A nanobody against a Natrialbaceae ester cyclase

Target, an ester cyclase from Natrialbaceae: MITTPEENKEIVRKFPEEVISEQNIDLIDEIATEDVIDHHDTFGKTQGREALKETTEYLYEAFSGPSATVKDVVAESNRVAIRWSSRGIHEGEFMGFEPTGKAYVIEVTMFARMKDGKIAERWVLSDTLGMLQQFGVIEQPNS

Starting nanobody, numbered sequentially along the chain: DVQLQASGGGSVQAGGSLRLSCVASQNASKLYFMGWYRQVPGSQRERVALIFQDITIYAGSVEGRFTISRDNAKNSIYLQMNNLKPEDSAVYYCRAGNSQDYWGQGTQVTVSS

In silico complex, binder last:
């Protein structure tokens, strides 16, 4: 099944808007291939829908009140690039840091390769260091 | 289930060096982070160093002196401790996590003046 760039944009938007903002974990079955490859700055490379659900659920446990607002989406051929603003509260353990109760606002980018109307591979930069700096658990390096 | 084995502690004079090792019993690539903590009797454990992906994070008191590194082929992390000070004396613990949290048994580091 070949989907248009416009259809691919709508499919990819569902990740920030529904999987993240509405915590709709089951939607991953609809928008990602069974063998989806995820390259994530937090978690590294994982493979499979179940691994993607596990890392996503880890984020649900770490942060409360998640809200993602799509800023830009562009697509060409079977590639989609999307940028969104993501916010929430650090109320669970995250990457070895106990909850701080502090809010975050970050910019997230995802580049996706589509296959058969689903995300087959994605590259995500979620600004994990920026989040940790906003929580006050690390300092920004001097430059 | 993951088990962590820490080793490499010992006694050294101030200014000396030690290298700690931590071996995970299972595939370390499924762990989101690994790190080193230390505890002086009567105090809470404090984070010394963390590693996730290619990112390393250090407590301010050890930055520039300690280096964490990882060898995924051996399911291991290391802590190279240089220019040791008496205040670095503690029991050192390795930690790892994914959706679950794992701690190794401690290894004692003693730095004499």
């Amino acid at each position: 099944m070949i989907t248009t760039p416009e259809e691919n944009k709508e499919i990819v938007r569902k990740f920030p808007e529904e999987v993240i903002s509405e915590q709709n974990i089951d939607l991953i079955d609809e928008i990602a291939t069974e063998d989806v490859i995820d390259h994530h700055d937090t978690f590294g490379k994982t493979q499979g829908r179940e691994a993607l659900k596990e890392t996503t659920e880890y984020l649900y446990e770490a942060f409360s009140g998640p809200s993602a607002t799509v800023k830009d989406v562009v697509a060409e051929s079977n590639r989609v690039a999307i940028r969104w603003s993501s916010r929430g509260i650090h109320e669970g353990e995250f990457m070895g840091f106990e909850p701080t109760g502090k809010a975050y606002v970050i910019e997230v980018t995802m580049f996706a390769r589509m296959k058969d109307g689903k995300i087959a591979e994605r590259w995500v930069l979620s600004d994990t260091l920026g989040m940790l700096q906003q929580f006050g658990v690390i300092e920004q390096p001097n430059s | 289930d993951v088990q962590l084995q820490a080793s490499g502690g010992g006694s050294v004079q101030a200014g000396g060096s030690l290298r700690l090792s931590c071996v995970a019993s299972q595939n370390a690539s499924k762990l989101y982070f690994m790190g080193w903590y230390r505890q002086v009797p009567g105090s809470q454990r404090e984070r010394v160093a963390l590693i996730f992906q290619d990112i390393t994070i250090y407590a301010g008191s050890v930055e520039g002196r300690f280096t964490i590194s990882r060898d995924n082929a051996k399911n291991s992390i290391y802590l190279q401790m240089n220019n040791l000070k008496p205040e670095d004396s503690a029991v050192y613990y390795c930690r790892a996590g994914n959706s679950q949290d794992y701690w190794g048994q401690g290894t004692q580091v003693t730095v004499s003046s």

All structures here are predicted, and every binding outcome is computed from their interfaces rather than measured.

1. The first mutant, I57V, shortens a CDR2 isoleucine that rests against the target's Phe97 and Ile138. The takeaway is that predicted binding improves, and this becomes the parent sequence. Val57 keeps Phe97 while the binder's Ile55 takes over Ile138, and the binder's Leu50 gains contact with target Gly96. The smaller side chain may let its neighbours settle, though several other contacts shift too.

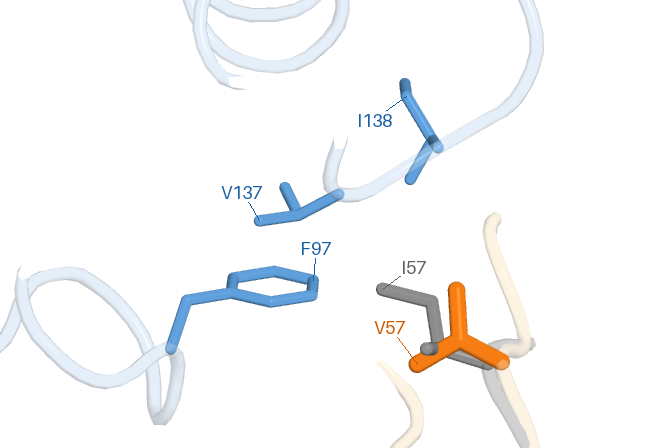
I57V beside target Phe97, Val137 and Ile138, with the old side chain in gray overlaid on the new pose, the new one in orange and target residues in blue. Here and below, any dashes link polar atoms that lie close in one sampled model; the discussion ignores those that don't recur across predictions.

2. F33W/F52N/R95N/N98F alters all three CDRs. On the target, Phe33 touches Met95 and Gly96, Phe52 touches Met95, Thr128 and Leu132, Arg95 pairs with Glu93, and Asn98 grazes Tyr58. Relative to the parent sequence, the mutant is predicted to be a far poorer binder. It has no reliable placement. Removing an aromatic contact and a salt bridge together is a plausible cause, but the substitutions cannot be separated.

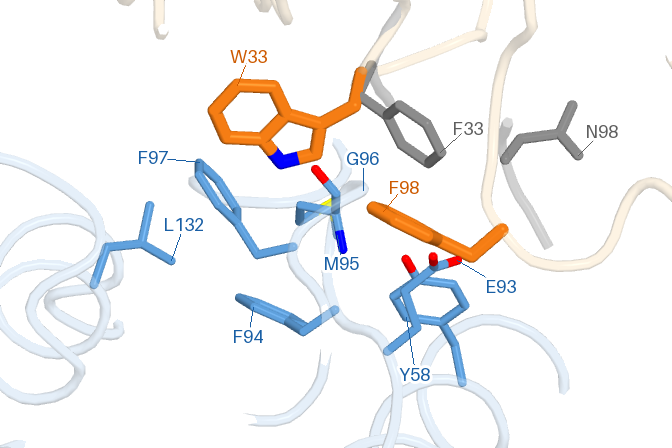
F33W and N98F laid onto the earlier pose, near target Tyr58, Glu93, Met95 and Gly96.

3. In Y32F/F52W/I55V/S99V, the outgoing Tyr32 lies against target Phe43, Tyr58 and Met95, Phe52 against Met95, Thr128 and Leu132, Ile55 against Leu129 and Ile138, and Ser99 against Glu54. After these substitutions, the nanobody is expected to bind much more loosely. Trp52 adds target Thr42 and Val99 adds Phe43, Thr55 and Tyr58, but Phe32 has no stable contact and Val55 loses Leu129. The new packing apparently cannot make up for what is lost.

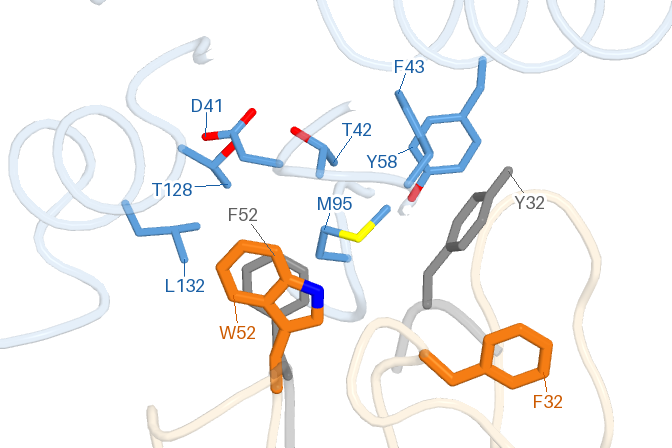
F52W and Y32F among target Thr42, Phe43, Tyr58, Met95, Thr128 and Leu132.

4. Y32E/I55W/R95Y/S99H replaces the binder's contacts with target Phe43, Tyr58 and Met95 (from Tyr32), Leu129 and Ile138 (from Ile55), Glu93 (from Arg95) and Glu54 (from Ser99). The computed binding call is a large loss. No dependable pose emerges. Adding an acid and removing an arginine could both be costly at a site bearing several carboxylates.

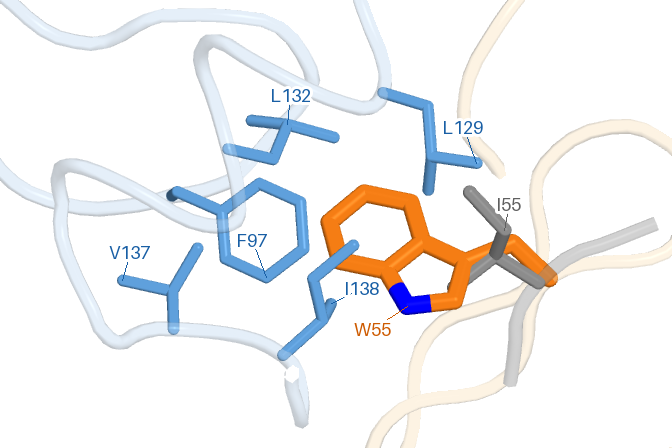
I55W laid onto the earlier pose, near target Phe97, Leu129, Leu132 and Ile138.

5. R95Y alone exchanges the CDR3 arginine that forms a salt bridge with target Glu93. Here, predicted binding deteriorates sharply. The nanobody cannot be placed with confidence, and this time one substitution is responsible. The charge pair probably anchors the interface, and neutral tyrosine may also leave the binder's Asp101 facing Glu93 with nothing to offset their repulsion.

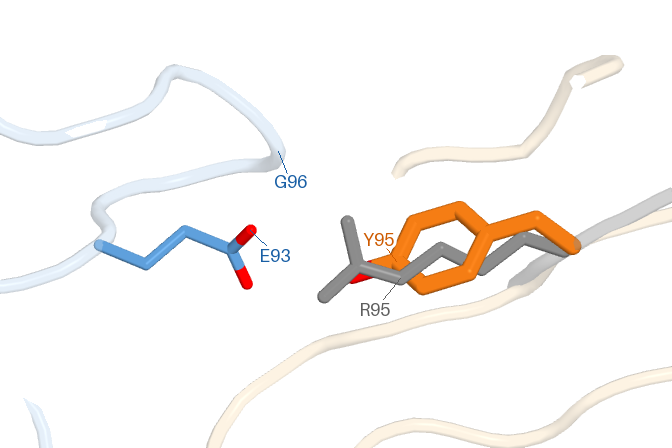
R95Y laid onto the earlier pose, beside target Glu93 and Gly96.

6. V57F puts a ring where the binder's valine meets target Phe97. The mutant is modelled as about equivalent to the parent sequence, which keeps Val57. Phe57 still touches only Phe97, while the binder's Ile55 loses target Ile138 and its Tyr32 regains target Thr55. The extra bulk seems to be accommodated without finding a new partner.

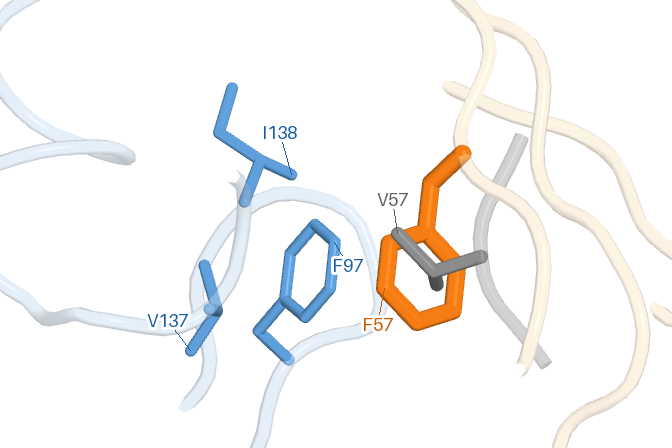
V57F with target Phe97, Val137 and Ile138.

7. Y32F/I55Y/V57Y/N98I changes Tyr32, which contacts target Phe43, Tyr58 and Met95, along with Ile55 and Val57, which cover target Leu129, Ile138 and Phe97, and Asn98, which brushes Tyr58. With these changes, the nanobody is expected to bind far more weakly. Its pose is too uncertain for the contacts to tell us why.

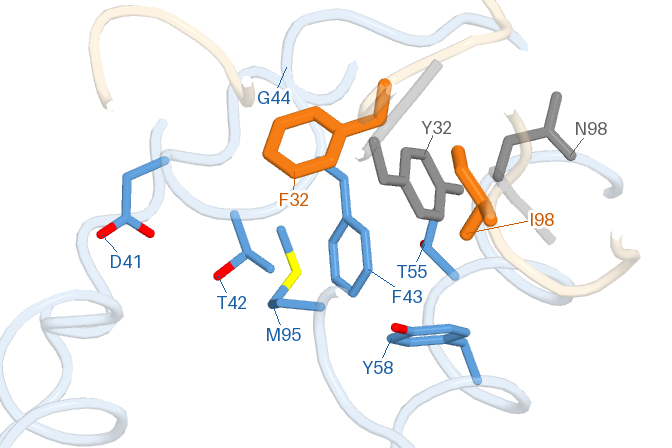
Y32F and N98I with target Phe43, Thr55, Tyr58 and Met95.

8. L50M swaps the CDR2 leucine lying over target Gly96 and Phe97. The predicted result is a large loss of binding. Met50 keeps Phe97 but leaves Gly96, and target Ile138 passes from the binder's Ile55 to Val57. These modest changes do not explain so large a drop, although methionine's flexible chain may cost more to hold in place.

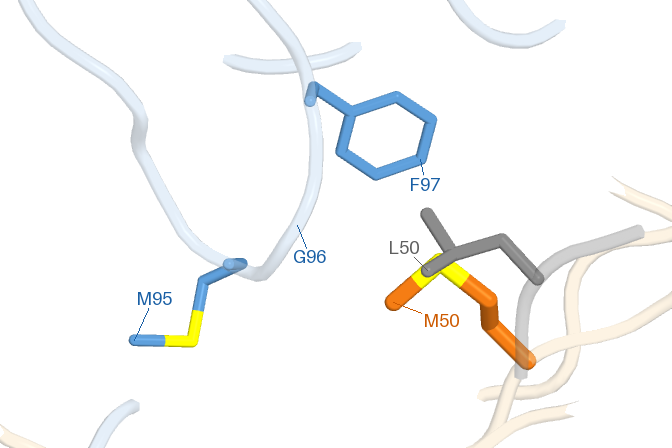
L50M against target Met95, Gly96 and Phe97.

9. Y32R puts arginine in place of the CDR1 tyrosine that sits against target Phe43, Tyr58 and Met95. The upshot is that predicted binding improves, and the mutant becomes the parent sequence. Arg32 stays on Phe43 and hydrogen-bonds to the target backbone at Asp41 and Thr42, while the binder's Asn98 gains a bond to the backbone of Phe43. Arginine likely suits this loop because its long stem can pack while its tip donates hydrogen bonds to carbonyls.

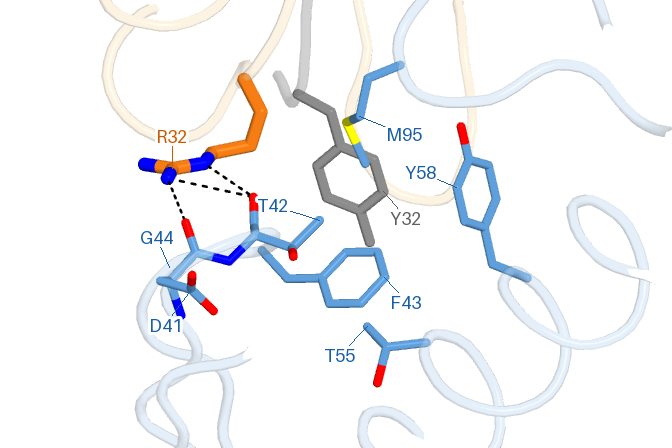
Y32R with target Asp41, Thr42, Phe43, Tyr58 and Met95.

10. N98K replaces the CDR3 asparagine that now touches target Phe43 and bonds to its backbone. Compared with the parent sequence, this is predicted to be a poorer binder. Lys98 makes the same contacts, so they offer no explanation. A longer, charged side chain may simply pay more for the same interaction.

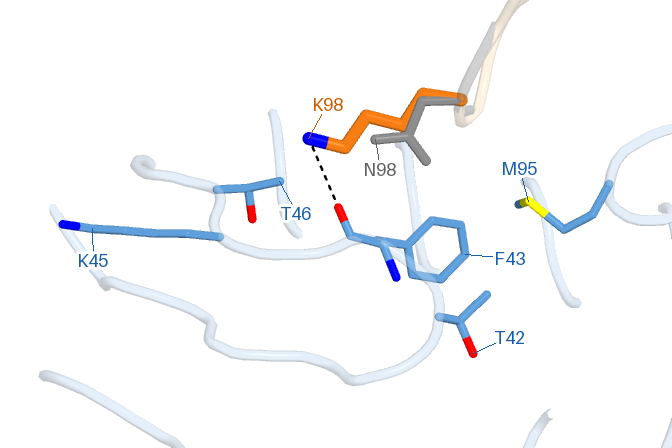
N98K near target Thr42, Phe43, Lys45 and Thr46.

11. In R32Y/F52M/I55F/S99Y, the outgoing Arg32 holds the target's Asp41 to Phe43 loop, Phe52 and Ile55 cover its hydrophobic patch around Met95, Leu132 and Ile138, and Ser99 bonds to its Glu54 and touches Thr55 and Tyr58. The mutant is expected to bind much more loosely. No convincing pose is found. Reverting position 32 presumably gives back the earlier gain, but the other substitutions may contribute as well.

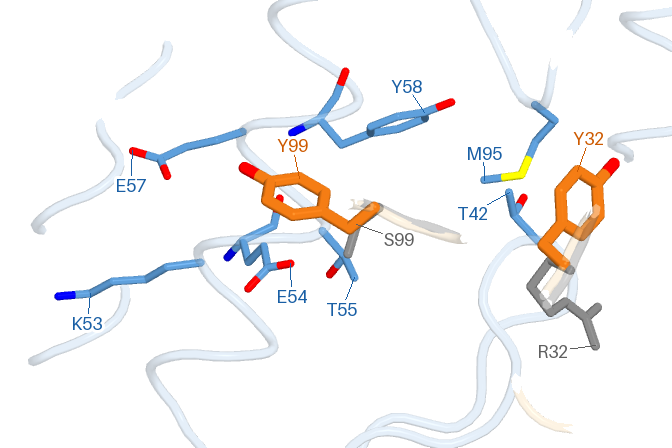
R32Y and S99Y laid onto the earlier pose, near target Thr42, Glu54, Thr55 and Tyr58.

12. F52L/Q53N/R95H/Q100L changes Phe52, which lies against target Met95, Phe97, Thr128 and Leu132, and three polar links: Gln53 to the backbone of target Asp41, Arg95 to Glu93 and Gln100 to Glu54. The computed call is a heavy loss of binding. The pose is unresolved. Mostly neutral histidine is unlikely to preserve the salt bridge, which would echo R95Y, though its effect is not isolated here.

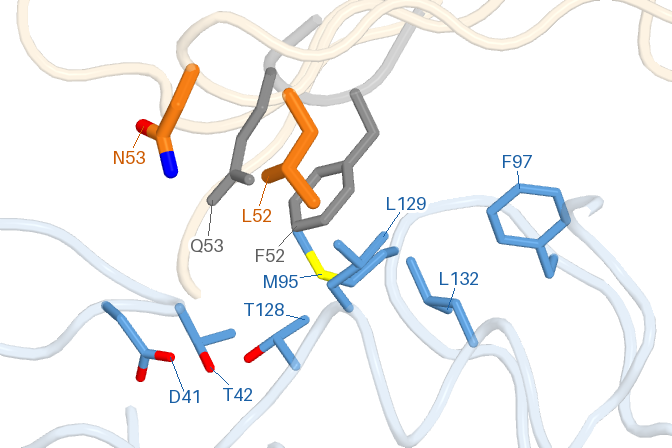
F52L and Q53N with target Asp41, Thr42, Met95, Thr128 and Leu132.

13. S99K replaces the CDR3 serine that hydrogen-bonds to target Glu54 and nestles against Thr55 and Tyr58. In the prediction, binding deteriorates badly. Lys99 forms no lasting contact, even with the oppositely charged Glu54. The pose moves, and the binder's Arg32 loses its hold on target Asp41, Thr42 and Phe43. Lysine is probably too long for the place serine occupies against this helix.

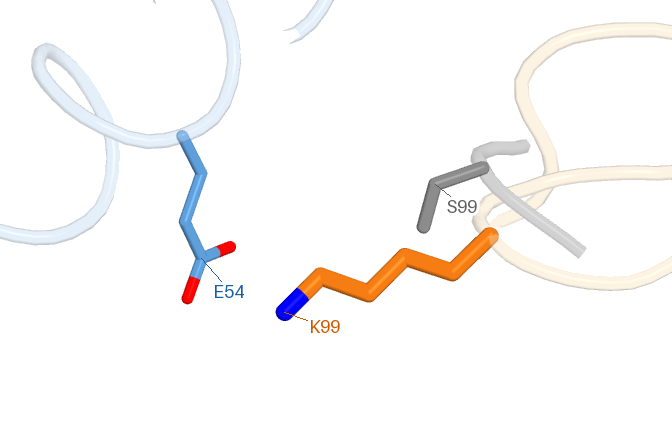
S99K and target Glu54, with the old binder laid onto the new pose.

14. F33W enlarges the CDR1 ring resting on target Met95 and Gly96. Relative to the parent sequence, it gives an equivalent predicted binder and is not carried forward. Trp33 touches the same residues, and a hydrogen bond to the Gly96 backbone passes from the binder's Arg47 to its Tyr37. Either ring appears able to cover this stretch of loop.

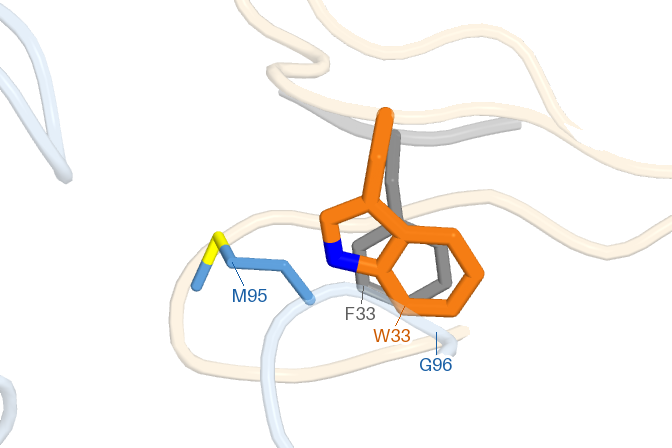
F33W against target Met95 and Gly96.

15. R32W/F33W/F52Y/I55L alters Arg32, on the target's Asp41 to Phe43 loop; Phe33, on its Met95 and Gly96; Phe52, on its Met95, Phe97, Thr128 and Leu132; and Ile55, on its Leu129 and Ile138. After these substitutions, the nanobody is expected to bind more tightly, and all four enter the parent sequence. Trp32 gives up arginine's hydrogen bonds but spans target Phe43, Thr55, Tyr58 and Met95. Tyr52 retains most of the old packing and bonds to the backbone of target Thr42, while Trp33 keeps the same partners and Leu55 keeps Ile138. Broad aromatic packing plus a new hydrogen bond could explain the gain, but the credit belongs to the set.

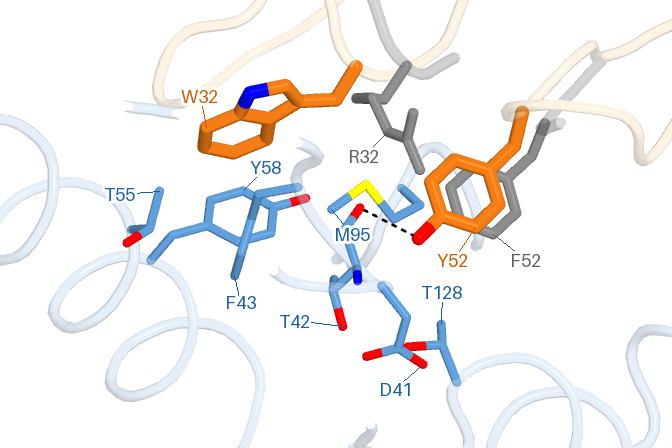
F52Y and R32W among target Thr42, Phe43, Thr55, Tyr58, Met95 and Thr128.

16. W32I puts a branched aliphatic residue in place of the tryptophan spanning target Phe43, Thr55, Tyr58 and Met95. The modelled binding call is a large loss. Ile32 reaches only Phe43, and the binder's Tyr52 moves its hydrogen bond from target Thr42 to Asp41 and leaves Leu132. Hydrophobicity alone seems insufficient here without the reach of a long side chain.

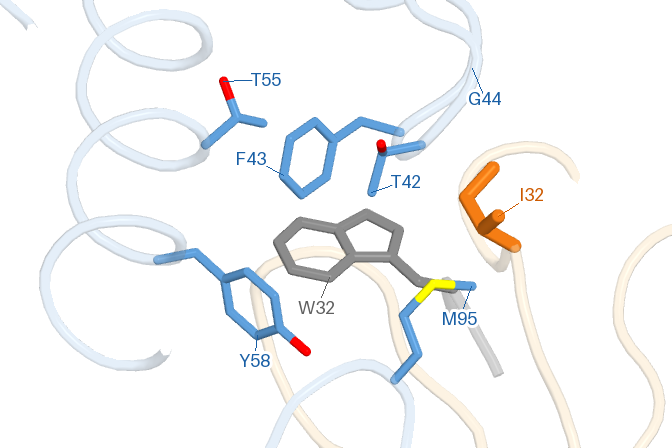
W32I with target Phe43, Thr55, Tyr58 and Met95.

17. W32V places valine at the same position, where tryptophan links the target's Phe43 and Met95 to its helix at Thr55 and Tyr58. The takeaway is that predicted binding falls steeply. Val32 touches only target Thr42 and Phe43, and the binder's Tyr52 rearranges as it does with isoleucine. This supports the idea that a short side chain cannot bridge the gap.

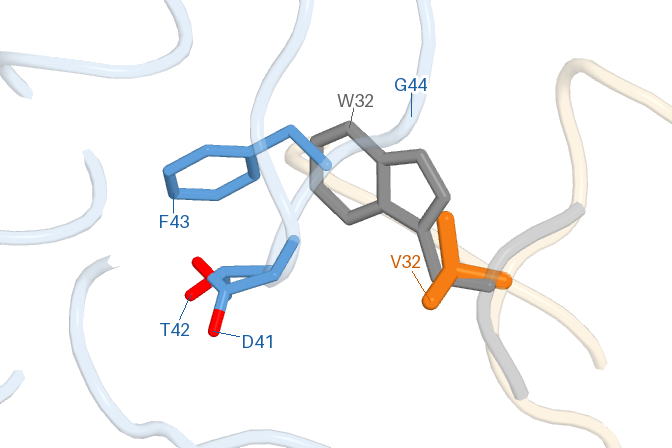
W32V near target Asp41, Thr42, Phe43 and Gly44, with the old binder laid onto the new pose.

18. L50Y replaces the leucine over target Gly96 and Phe97 with tyrosine. The mutant is predicted to bind about as well as the parent sequence, so Leu50 stays. Tyr50 lies against target Met95 and Phe97 and bonds to the Met95 backbone, but the binder's Tyr52 loses target Thr42 and Leu132, and Val57 loses Phe97. The gains and losses plausibly cancel.

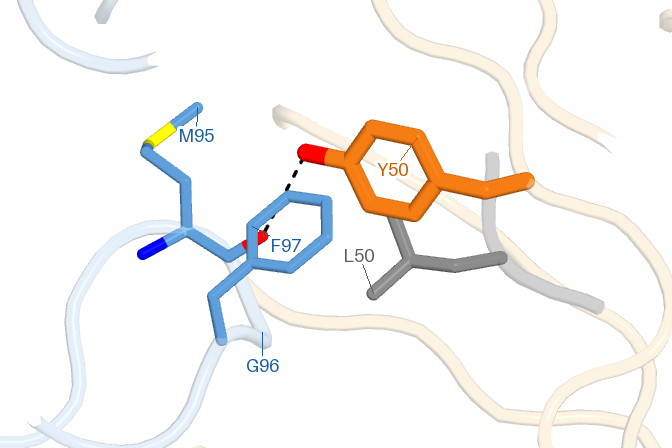
L50Y against target Met95, Gly96 and Phe97.

The best design overall is mutant 15, which differs from the start by Y32W/F33W/F52Y/I55L/I57V. It is predicted to bind far better than the starting nanobody, and its interface is modelled with confidence.

Final sequence: DVQLQASGGGSVQAGGSLRLSCVASQNASKLWWMGWYRQVPGSQRERVALIYQDLTVYAGSVEGRFTISRDNAKNSIYLQMNNLKPEDSAVYYCRAGNSQDYWGQGTQVTVSS

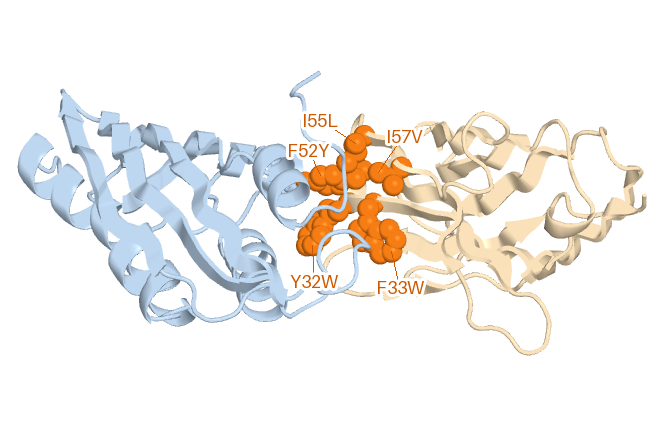
The whole final complex, with the target in pale blue, the binder in pale orange and the side chains that differ from the start as orange spheres.

Against this target, the predictions favor a long or large side chain at binder position 32: either arginine bonding to the target backbone at Asp41 and Thr42, or tryptophan spanning its Phe43, Thr55, Tyr58 and Met95. In CDR3 they favor Arg95 paired with target Glu93, and a small, polar Ser99 against target Glu54.

The remaining contacts are mostly hydrophobic. The best modelled interface has an aromatic at binder position 33 over target Met95 and Gly96, and another at 52 against Met95, Thr128 and Leu132, where tyrosine can also bond to the backbone of Thr42. The binder's Leu50 and Val57 cover target Phe97, and its Leu55 meets Ile138. Tyrosine at 50 and phenylalanine at 57 are tolerated but bring no predicted gain.

In the binder, the predictions argue against short branched residues at 32, methionine at 50, lysine at 98 or 99, and giving up the arginine at 95.